# Refining a nanobody against the response regulator UvrY

The target is the response regulator UvrY from Chloroflexota.

Target sequence: MRMRILIADDQPKVRFALRVALERQPGSKVVSEAIDTTELLTQARSIHPDILLLDWSLPGIPAPDLLRELRRVCGEIAVIVLSEKPEIKPAALAVGADAFVSKGDPPEHLLEAINTCWRKQEENIGKKLQTATDPTQATNESKK

Starting nanobody, numbered sequentially along its chain: EVQLVESGGGLVQAGGSLRLSCVASGIFLRDTQNAWYRQPPGNERDWVATIKRKRTYYADSVKGRFTVSRDNAKNTLYLQMNSLEPEDTATYYCWDHDNFIWGQGTLVTVSS

Predicted complex (target, then binder):
Amino acid sequence: MRMRILIADDQPKVRFALRVALERQPGSKVVSEAIDTTELLTQARSIHPDILLLDWSLPGIPAPDLLRELRRVCGEIAVIVLSEKPEIKPAALAVGADAFVSKGDPPEHLLEAINTCWRKQEENIGKKLQTATDPTQATNESKK
Amino acid sequence: EVQLVESGGGLVQAGGSLRLSCVASGIFLRDTQNAWYRQPPGNERDWVATIKRKRTYYADSVKGRFTVSRDNAKNTLYLQMNSLEPEDTATYYCWDHDNFIWGQGTLVTVSS
């Protein structure tokens, strides 16, 4: 199963570089791109991506309101915030990002963050399915 | 020292207009993302409008009535508020997203 990734960044060169890096990974697919929060919410509502790569400076509604709305329409979406400024990590996590990656970091750091969020997401989906059908069996199948 | 200073608030009758200004010092507003927020009496601070480069974004409650703009030569962010309603009564704050700086606020009171 391939991770379905949405890239939200208003800089075309950044979106292109991220798409190239991600499409070299056999376990992931870039399913959509967005240049502002309006497009992001429209795409997320329609496509239900697994992972969002969110530029901290994406124009539109503020990050706290954006993440609240994203969680309302795509509760399982993992949000990885990207920024050129590493000092924004505490603010990004405080508003509810699942991870933060500096754009200045080696690409391996982004790939690691994506894989970590994906594993957590798979665990959460497995737990919800076991809880809905048979909660007594949840622990047998939750780890892989 | 980095500062954002709002001005232009006051008392206005419903249906009237005001133009708020936010002058920045210690930073340049060009190429940053700037926003206006408002805090109605007794309520939380709400987002009003955002500008980045040539793109503008508005809360639904103000769309079509308010216009955010920026003059990079004067290092000033503006909010033109038209067709004001009593529900627009609030302290208005400017915000610079990239530098994490708030202004001190300017009070707008809209009487019916």

The complexes of target and binder are modeled, and every binding outcome is a prediction drawn from them, not a measurement.

## Round 1

The starting nanobody, our first template, receives K52E, R55W and D98G. In CDR2, its Lys52 forms a salt bridge with target Asp10, hydrogen-bonds to the Ser57 backbone and rests against Pro59, while its Arg55 grazes target Asp10 and Ile35. In CDR3, Asp98 hydrogen-bonds to target Ser57 and Lys85.

Computed binding goes down sharply, and the variant cannot be placed reliably on the target. Repulsion between the new Glu52 and target Asp10 is a plausible cause, though the other mutations may contribute.

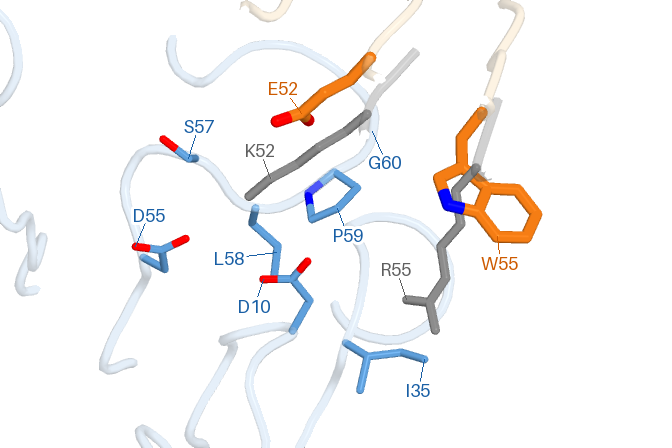
K52E and R55W near target Asp10, Ile35 and Ser57, with old side chains in gray, new ones in orange and target residues in blue. In every panel, a dashed line is a polar contact in that particular model; the discussion ignores those that don't recur across predictions.

## Round 2

H97N and D98E alter neighboring CDR3 positions in the same template. His97 lies against target Trp56 and hydrogen-bonds to its backbone, while Asp98 bonds to target Ser57 and Lys85.

The pair is expected to help greatly, and this variant becomes the template. Asn97 keeps the histidine's contacts and adds a bond from its own backbone to target Trp56. Glu98 retains the bond to target Ser57, and binder Tyr37 gains one to target Asp65. The compact amide may seat the loop better, but the two mutations cannot be credited separately.

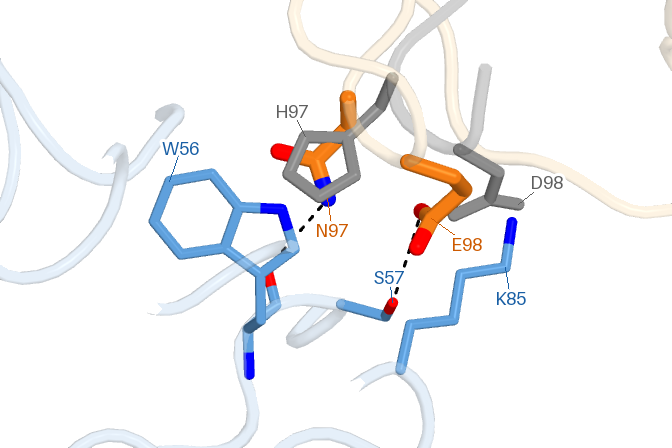
H97N and D98E beside target Trp56, Ser57 and Lys85.

## Round 3

Next come R55K and N97Q. In the template, Arg55 leans on target Ile35, and Asn97 holds target Trp56 through packing and hydrogen bonds.

Computed binding drops steeply, so neither is kept. Lys55 only brushes target Ile35. Gln97 still bonds to the backbone of target Trp56, but loses the packing and the bond from its own backbone. Even one extra methylene may unseat this loop, although the weaker contact at position 55 could also matter.

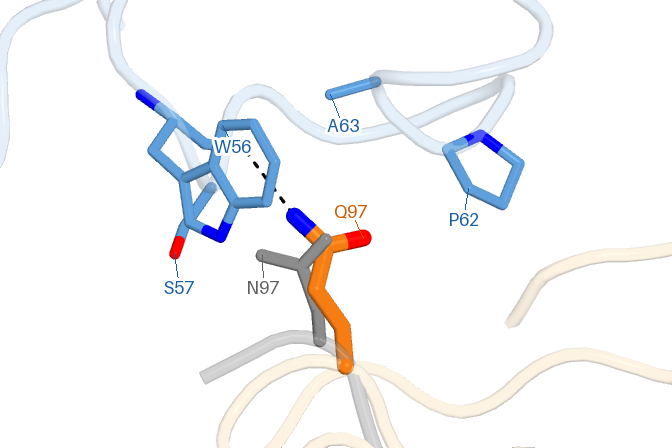
N97Q with target Trp56, Ser57 and Pro62.

## Round 4

K52F replaces the lysine paired with target Asp10, and W95I replaces a CDR3 tryptophan that rests on target Pro62.

These mutations are expected to hurt badly, and the template stands. Phe52 touches target Pro59 but offers no salt bridge or side-chain hydrogen bond. Ile95 makes no lasting contact, and binder Asn97 loses its bonds to target Trp56. Lost charge pairing and lost packing could both be responsible.

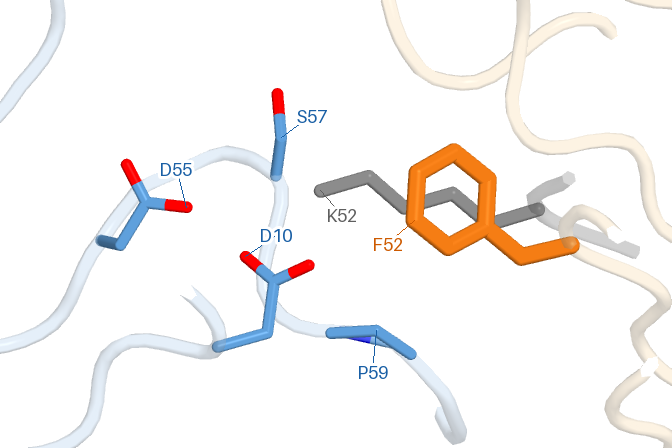
K52F among target Asp10, Ser57 and Pro59.

## Round 5

T50V and K52R both lie in CDR2. Thr50 sits against target Gly60 and hydrogen-bonds to its backbone, while Lys52 engages target Asp10, Ser57 and Pro59.

Computed binding goes far down, and the pair is discarded. Val50 touches target Gly60 and Pro62 but has no hydroxyl for the hydrogen bond. Arg52 keeps the bond to target Ser57 yet misses the salt bridge, suggesting that side-chain geometry matters as well as charge. Binder Asp46 also comes close to the like-charged target Asp65.

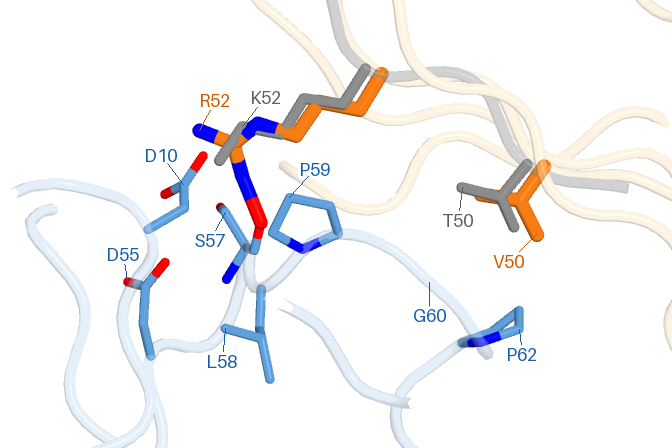
T50V and K52R near target Asp10, Ser57, Gly60 and Pro62.

## Round 6

This round combines Q33M, R55F and N97L. Gln33, in CDR1, hydrogen-bonds to the target backbone at Leu58 and Gly60. Binder Arg55 and Asn97 contact target Ile35 and Trp56, respectively.

The combination is expected to hurt and is not carried forward. Met33 trades hydrogen bonds for packing along target Ser57 to Pro59, Phe55 finds no stable partner, and Leu97 keeps only the bond made by its own backbone. The added nonpolar contact apparently fails to repay these losses.

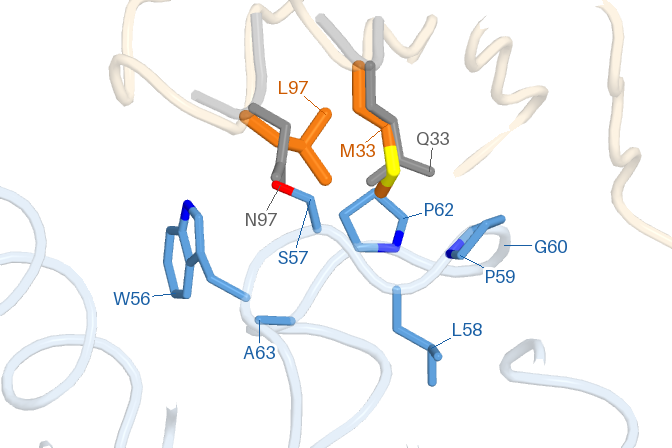
Q33M and N97L along target Trp56 to Gly60.

## Round 7

Y57M changes a CDR2 tyrosine that hydrogen-bonds to target Asp36 and covers Asp36, Pro59 and Gly60. N99S changes a CDR3 residue that just reaches target Lys85.

Computed binding falls a long way, leaving the template in place. Met57 touches the same residues without the hydrogen bond, Ser99 has no persistent contact, and binder Gln33 loses its bond to target Gly60. A few contacts appear elsewhere, but a flexible chain may be a poor substitute for a flat ring on this surface.

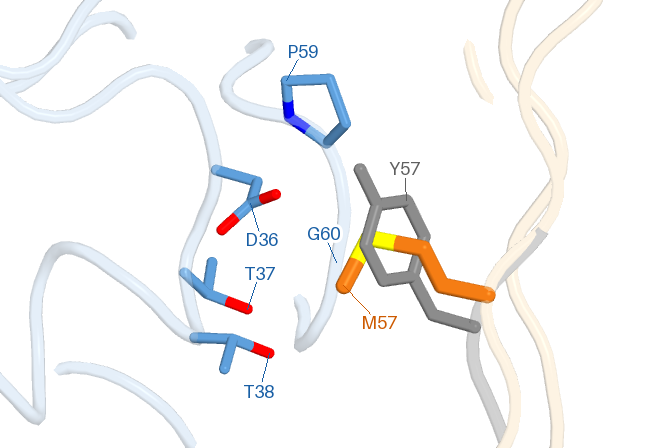
Y57M beside target Asp36, Pro59 and Gly60.

## Round 8

K52L and Y57R act on two binder residues that share target Pro59. Lys52 also pairs with target Asp10, and Tyr57 bonds to target Asp36.

The mutations are expected to hurt severely and are dropped. No dependable binding arrangement emerges, so there are no new contacts to inspect. Losing both the lysine's charge and the aromatic ring is a likely explanation.

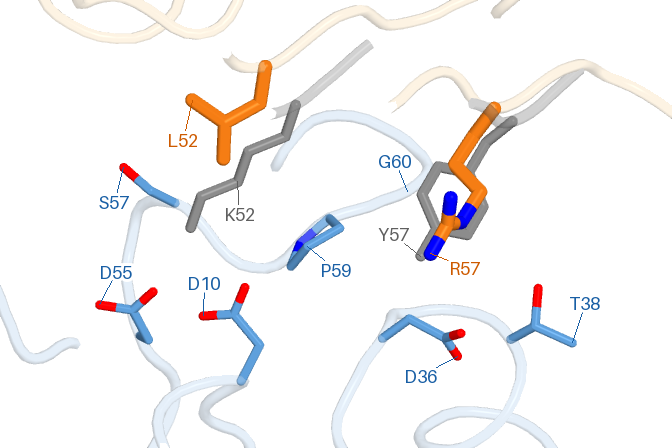
K52L and Y57R with target Asp10, Asp36 and Pro59.

## Round 9

The template now takes T50Y and Y57H. Its Thr50 bonds to the backbone of target Gly60, and its Tyr57 lies across target Asp36, Pro59 and Gly60.

Computed binding goes down heavily, and the template is retained. The model settles on no trustworthy complex. Tyrosine may be hard to fit in place of threonine, and histidine offers a smaller, more polar ring, but their effects cannot be separated.

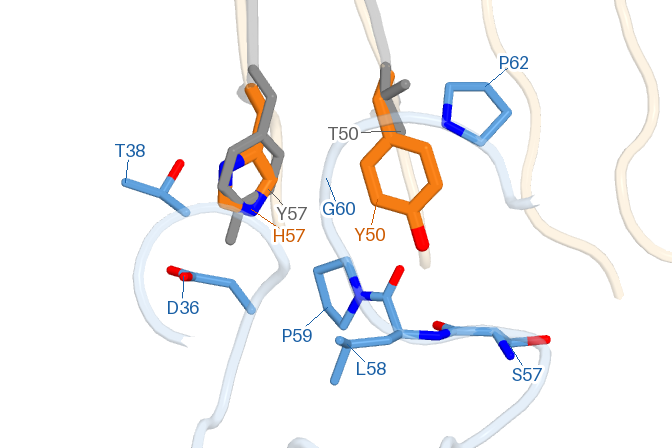
T50Y and Y57H around target Asp36, Pro59, Gly60 and Pro62.

## Round 10

Q33S, T50F and F100W span all three CDRs. Gln33 bonds to the target backbone at Leu58 and Gly60, Thr50 bonds to that same glycine, and Phe100 nestles against target Trp56 and Ala91.

Together they are expected to hurt, so none is adopted. Trp100 extends its contacts to target Pro64 and Val95, and Phe50 spreads over target Pro59, Gly60 and Pro62, while Ser33 falls out of contact. Although binder Asn97 and Asn99 gain hydrogen bonds, those lost at positions 33 and 50 may be worth more.

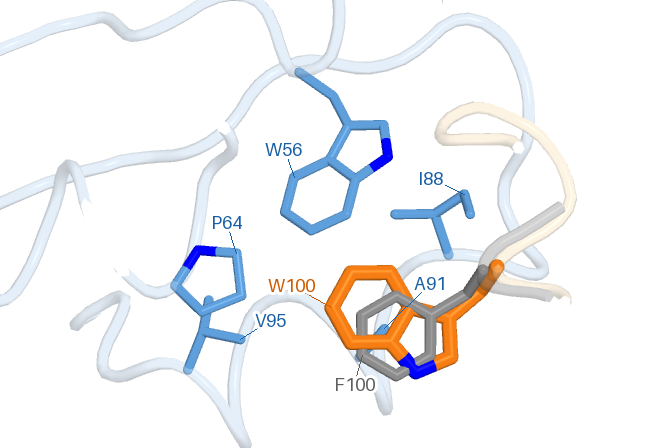
F100W among target Trp56, Pro64, Ala91 and Val95.

## Round 11

T50W is paired with Y57H. Again the threonine being replaced bonds to target Gly60, and the tyrosine to target Asp36.

Computed binding plunges, and the variant, which has no reliable docking position, is set aside. Phe50 still allowed a defined complex in round 10, so bulk at position 50 may not be the whole explanation. Y57H, shared with round 9, is also suspect.

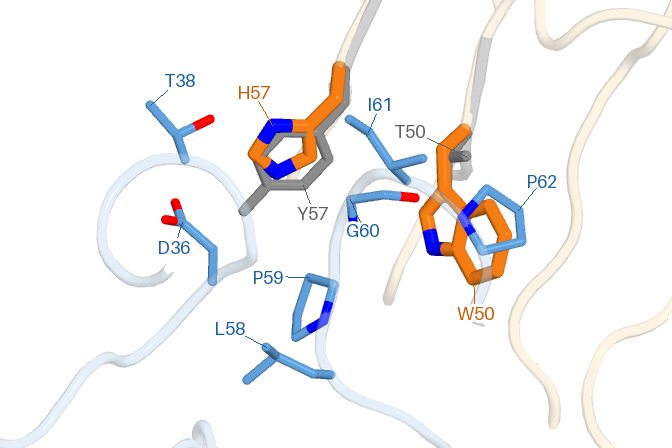
T50W and Y57H, laid onto the template's pose, near target Asp36, Pro59 and Gly60.

## Round 12

Y57F removes a hydroxyl and F100Y adds one. Binder Tyr57 hydrogen-bonds to target Asp36 and covers Pro59 and Gly60, while binder Phe100 touches target Trp56 and Ala91.

Computed binding goes up, and both mutations enter the template. Each ring keeps its packing partners, and the hydrogen bond from position 57 disappears. This suggests that the ring, more than the hydroxyl, is what the earlier substitutions there gave up. The contacts at these two positions do not explain the gain itself.

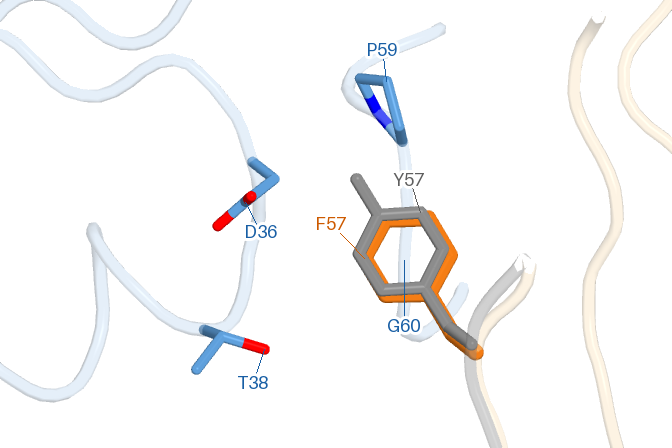
Y57F next to target Asp36, Pro59 and Gly60.

## Round 13

R55T and N97T introduce two threonines. In the current template, Arg55 forms a salt bridge with target Asp36, and Asn97 still holds target Trp56.

This pair is expected to hurt, and the template stays. Thr55 loses touch with the target. Thr97 lies against target Trp56 and Ser57 and keeps its own backbone bond, but no longer bonds to the Trp56 backbone. Binder Gln33 also releases target Gly60. The missing polar contacts probably account for the decline.

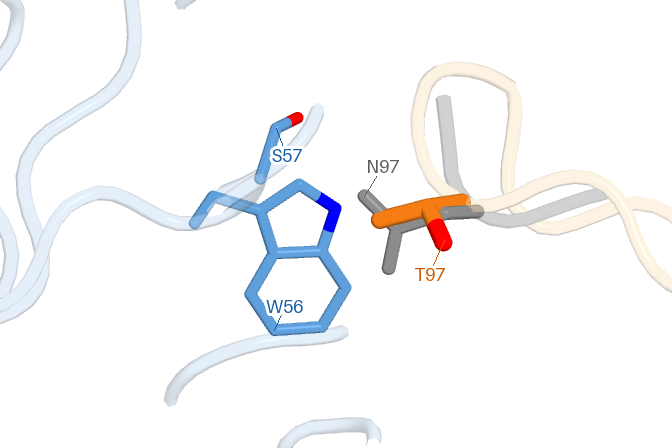
N97T beside target Trp56 and Ser57.

## Round 14

Q33L replaces the glutamine bonded to the target backbone at Leu58 and Gly60. With it comes N99S, at the asparagine that skims target Lys85.

Computed binding holds roughly level, and the template is unchanged. Leu33 rests against target Ser57, to which binder Asn97 gains a hydrogen bond, while Ser99 makes no lasting contact. The new interactions may offset the lost bonds of Gln33.

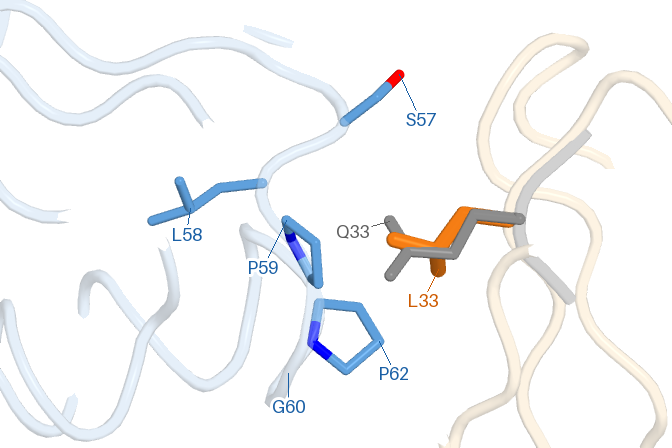
Q33L near target Ser57, Leu58 and Gly60.

## Round 15

Q33L is now combined with N34V and Y100V. Gln33 bonds to target Leu58 and Gly60, its CDR1 neighbor Asn34 has no consistent target contact, and Tyr100 lies against target Trp56 and Ala91.

The trio is expected to help and is carried forward. Leu33 again meets target Ser57, and binder Asn97 again bonds to that serine. Val34 stays off the target, and Val100 touches only target Ala91. Since Q33L brought no net gain in round 14, the valines may contribute, perhaps through loop shape, but the contacts do not show how.

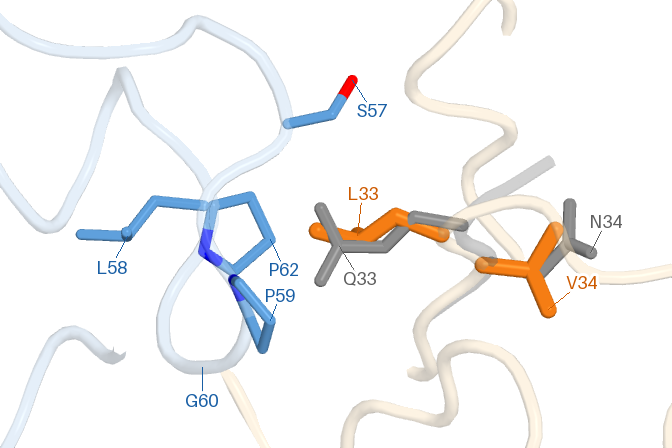
Q33L and N34V with target Ser57, Leu58, Pro59 and Gly60.

## What the target asks of a binder

The best design carries Q33L, N34V, Y57F, H97N, D98E and F100V, and its computed binding is far above that of the starting nanobody.

Final sequence: EVQLVESGGGLVQAGGSLRLSCVASGIFLRDTLVAWYRQPPGNERDWVATIKRKRTFYADSVKGRFTVSRDNAKNTLYLQMNSLEPEDTATYYCWDNENVIWGQGTLVTVSS

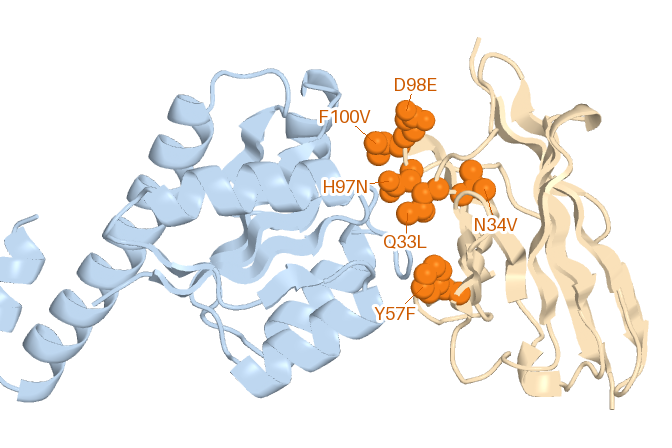
The final complex, with the target in pale blue, the binder in pale orange and side chains that differ from the start as orange spheres.

The confidently modeled interface centers on the target loop from Trp56 to Pro62. In CDR2, the predictions favor a small hydroxyl-bearing Thr50 for the backbone of target Gly60, Lys52 for target Asp10, and Arg55 for target Asp36. They also favor a phenylalanine or tyrosine ring at binder position 57, lying over target Pro59 and Gly60.

In CDR3, they favor the short amide of Asn97 against target Trp56 and Ser57, together with Glu98, which pairs with target Lys85 in the final model. Binder Trp95 and the framework residues Tyr37 and Trp47 supply aromatic packing around target Pro62. Other binder positions appear more permissive: 33 accepts glutamine or leucine, and 100 accepts an aromatic ring or valine.

The predictions disfavor designs that replace Lys52, even with arginine, that exchange Thr50 for a nonpolar or bulky residue, or that put methionine, histidine or arginine at position 57. The same holds for giving up Arg55 or Asn97. Because every round changes several residues, these preferences are inferences from combinations.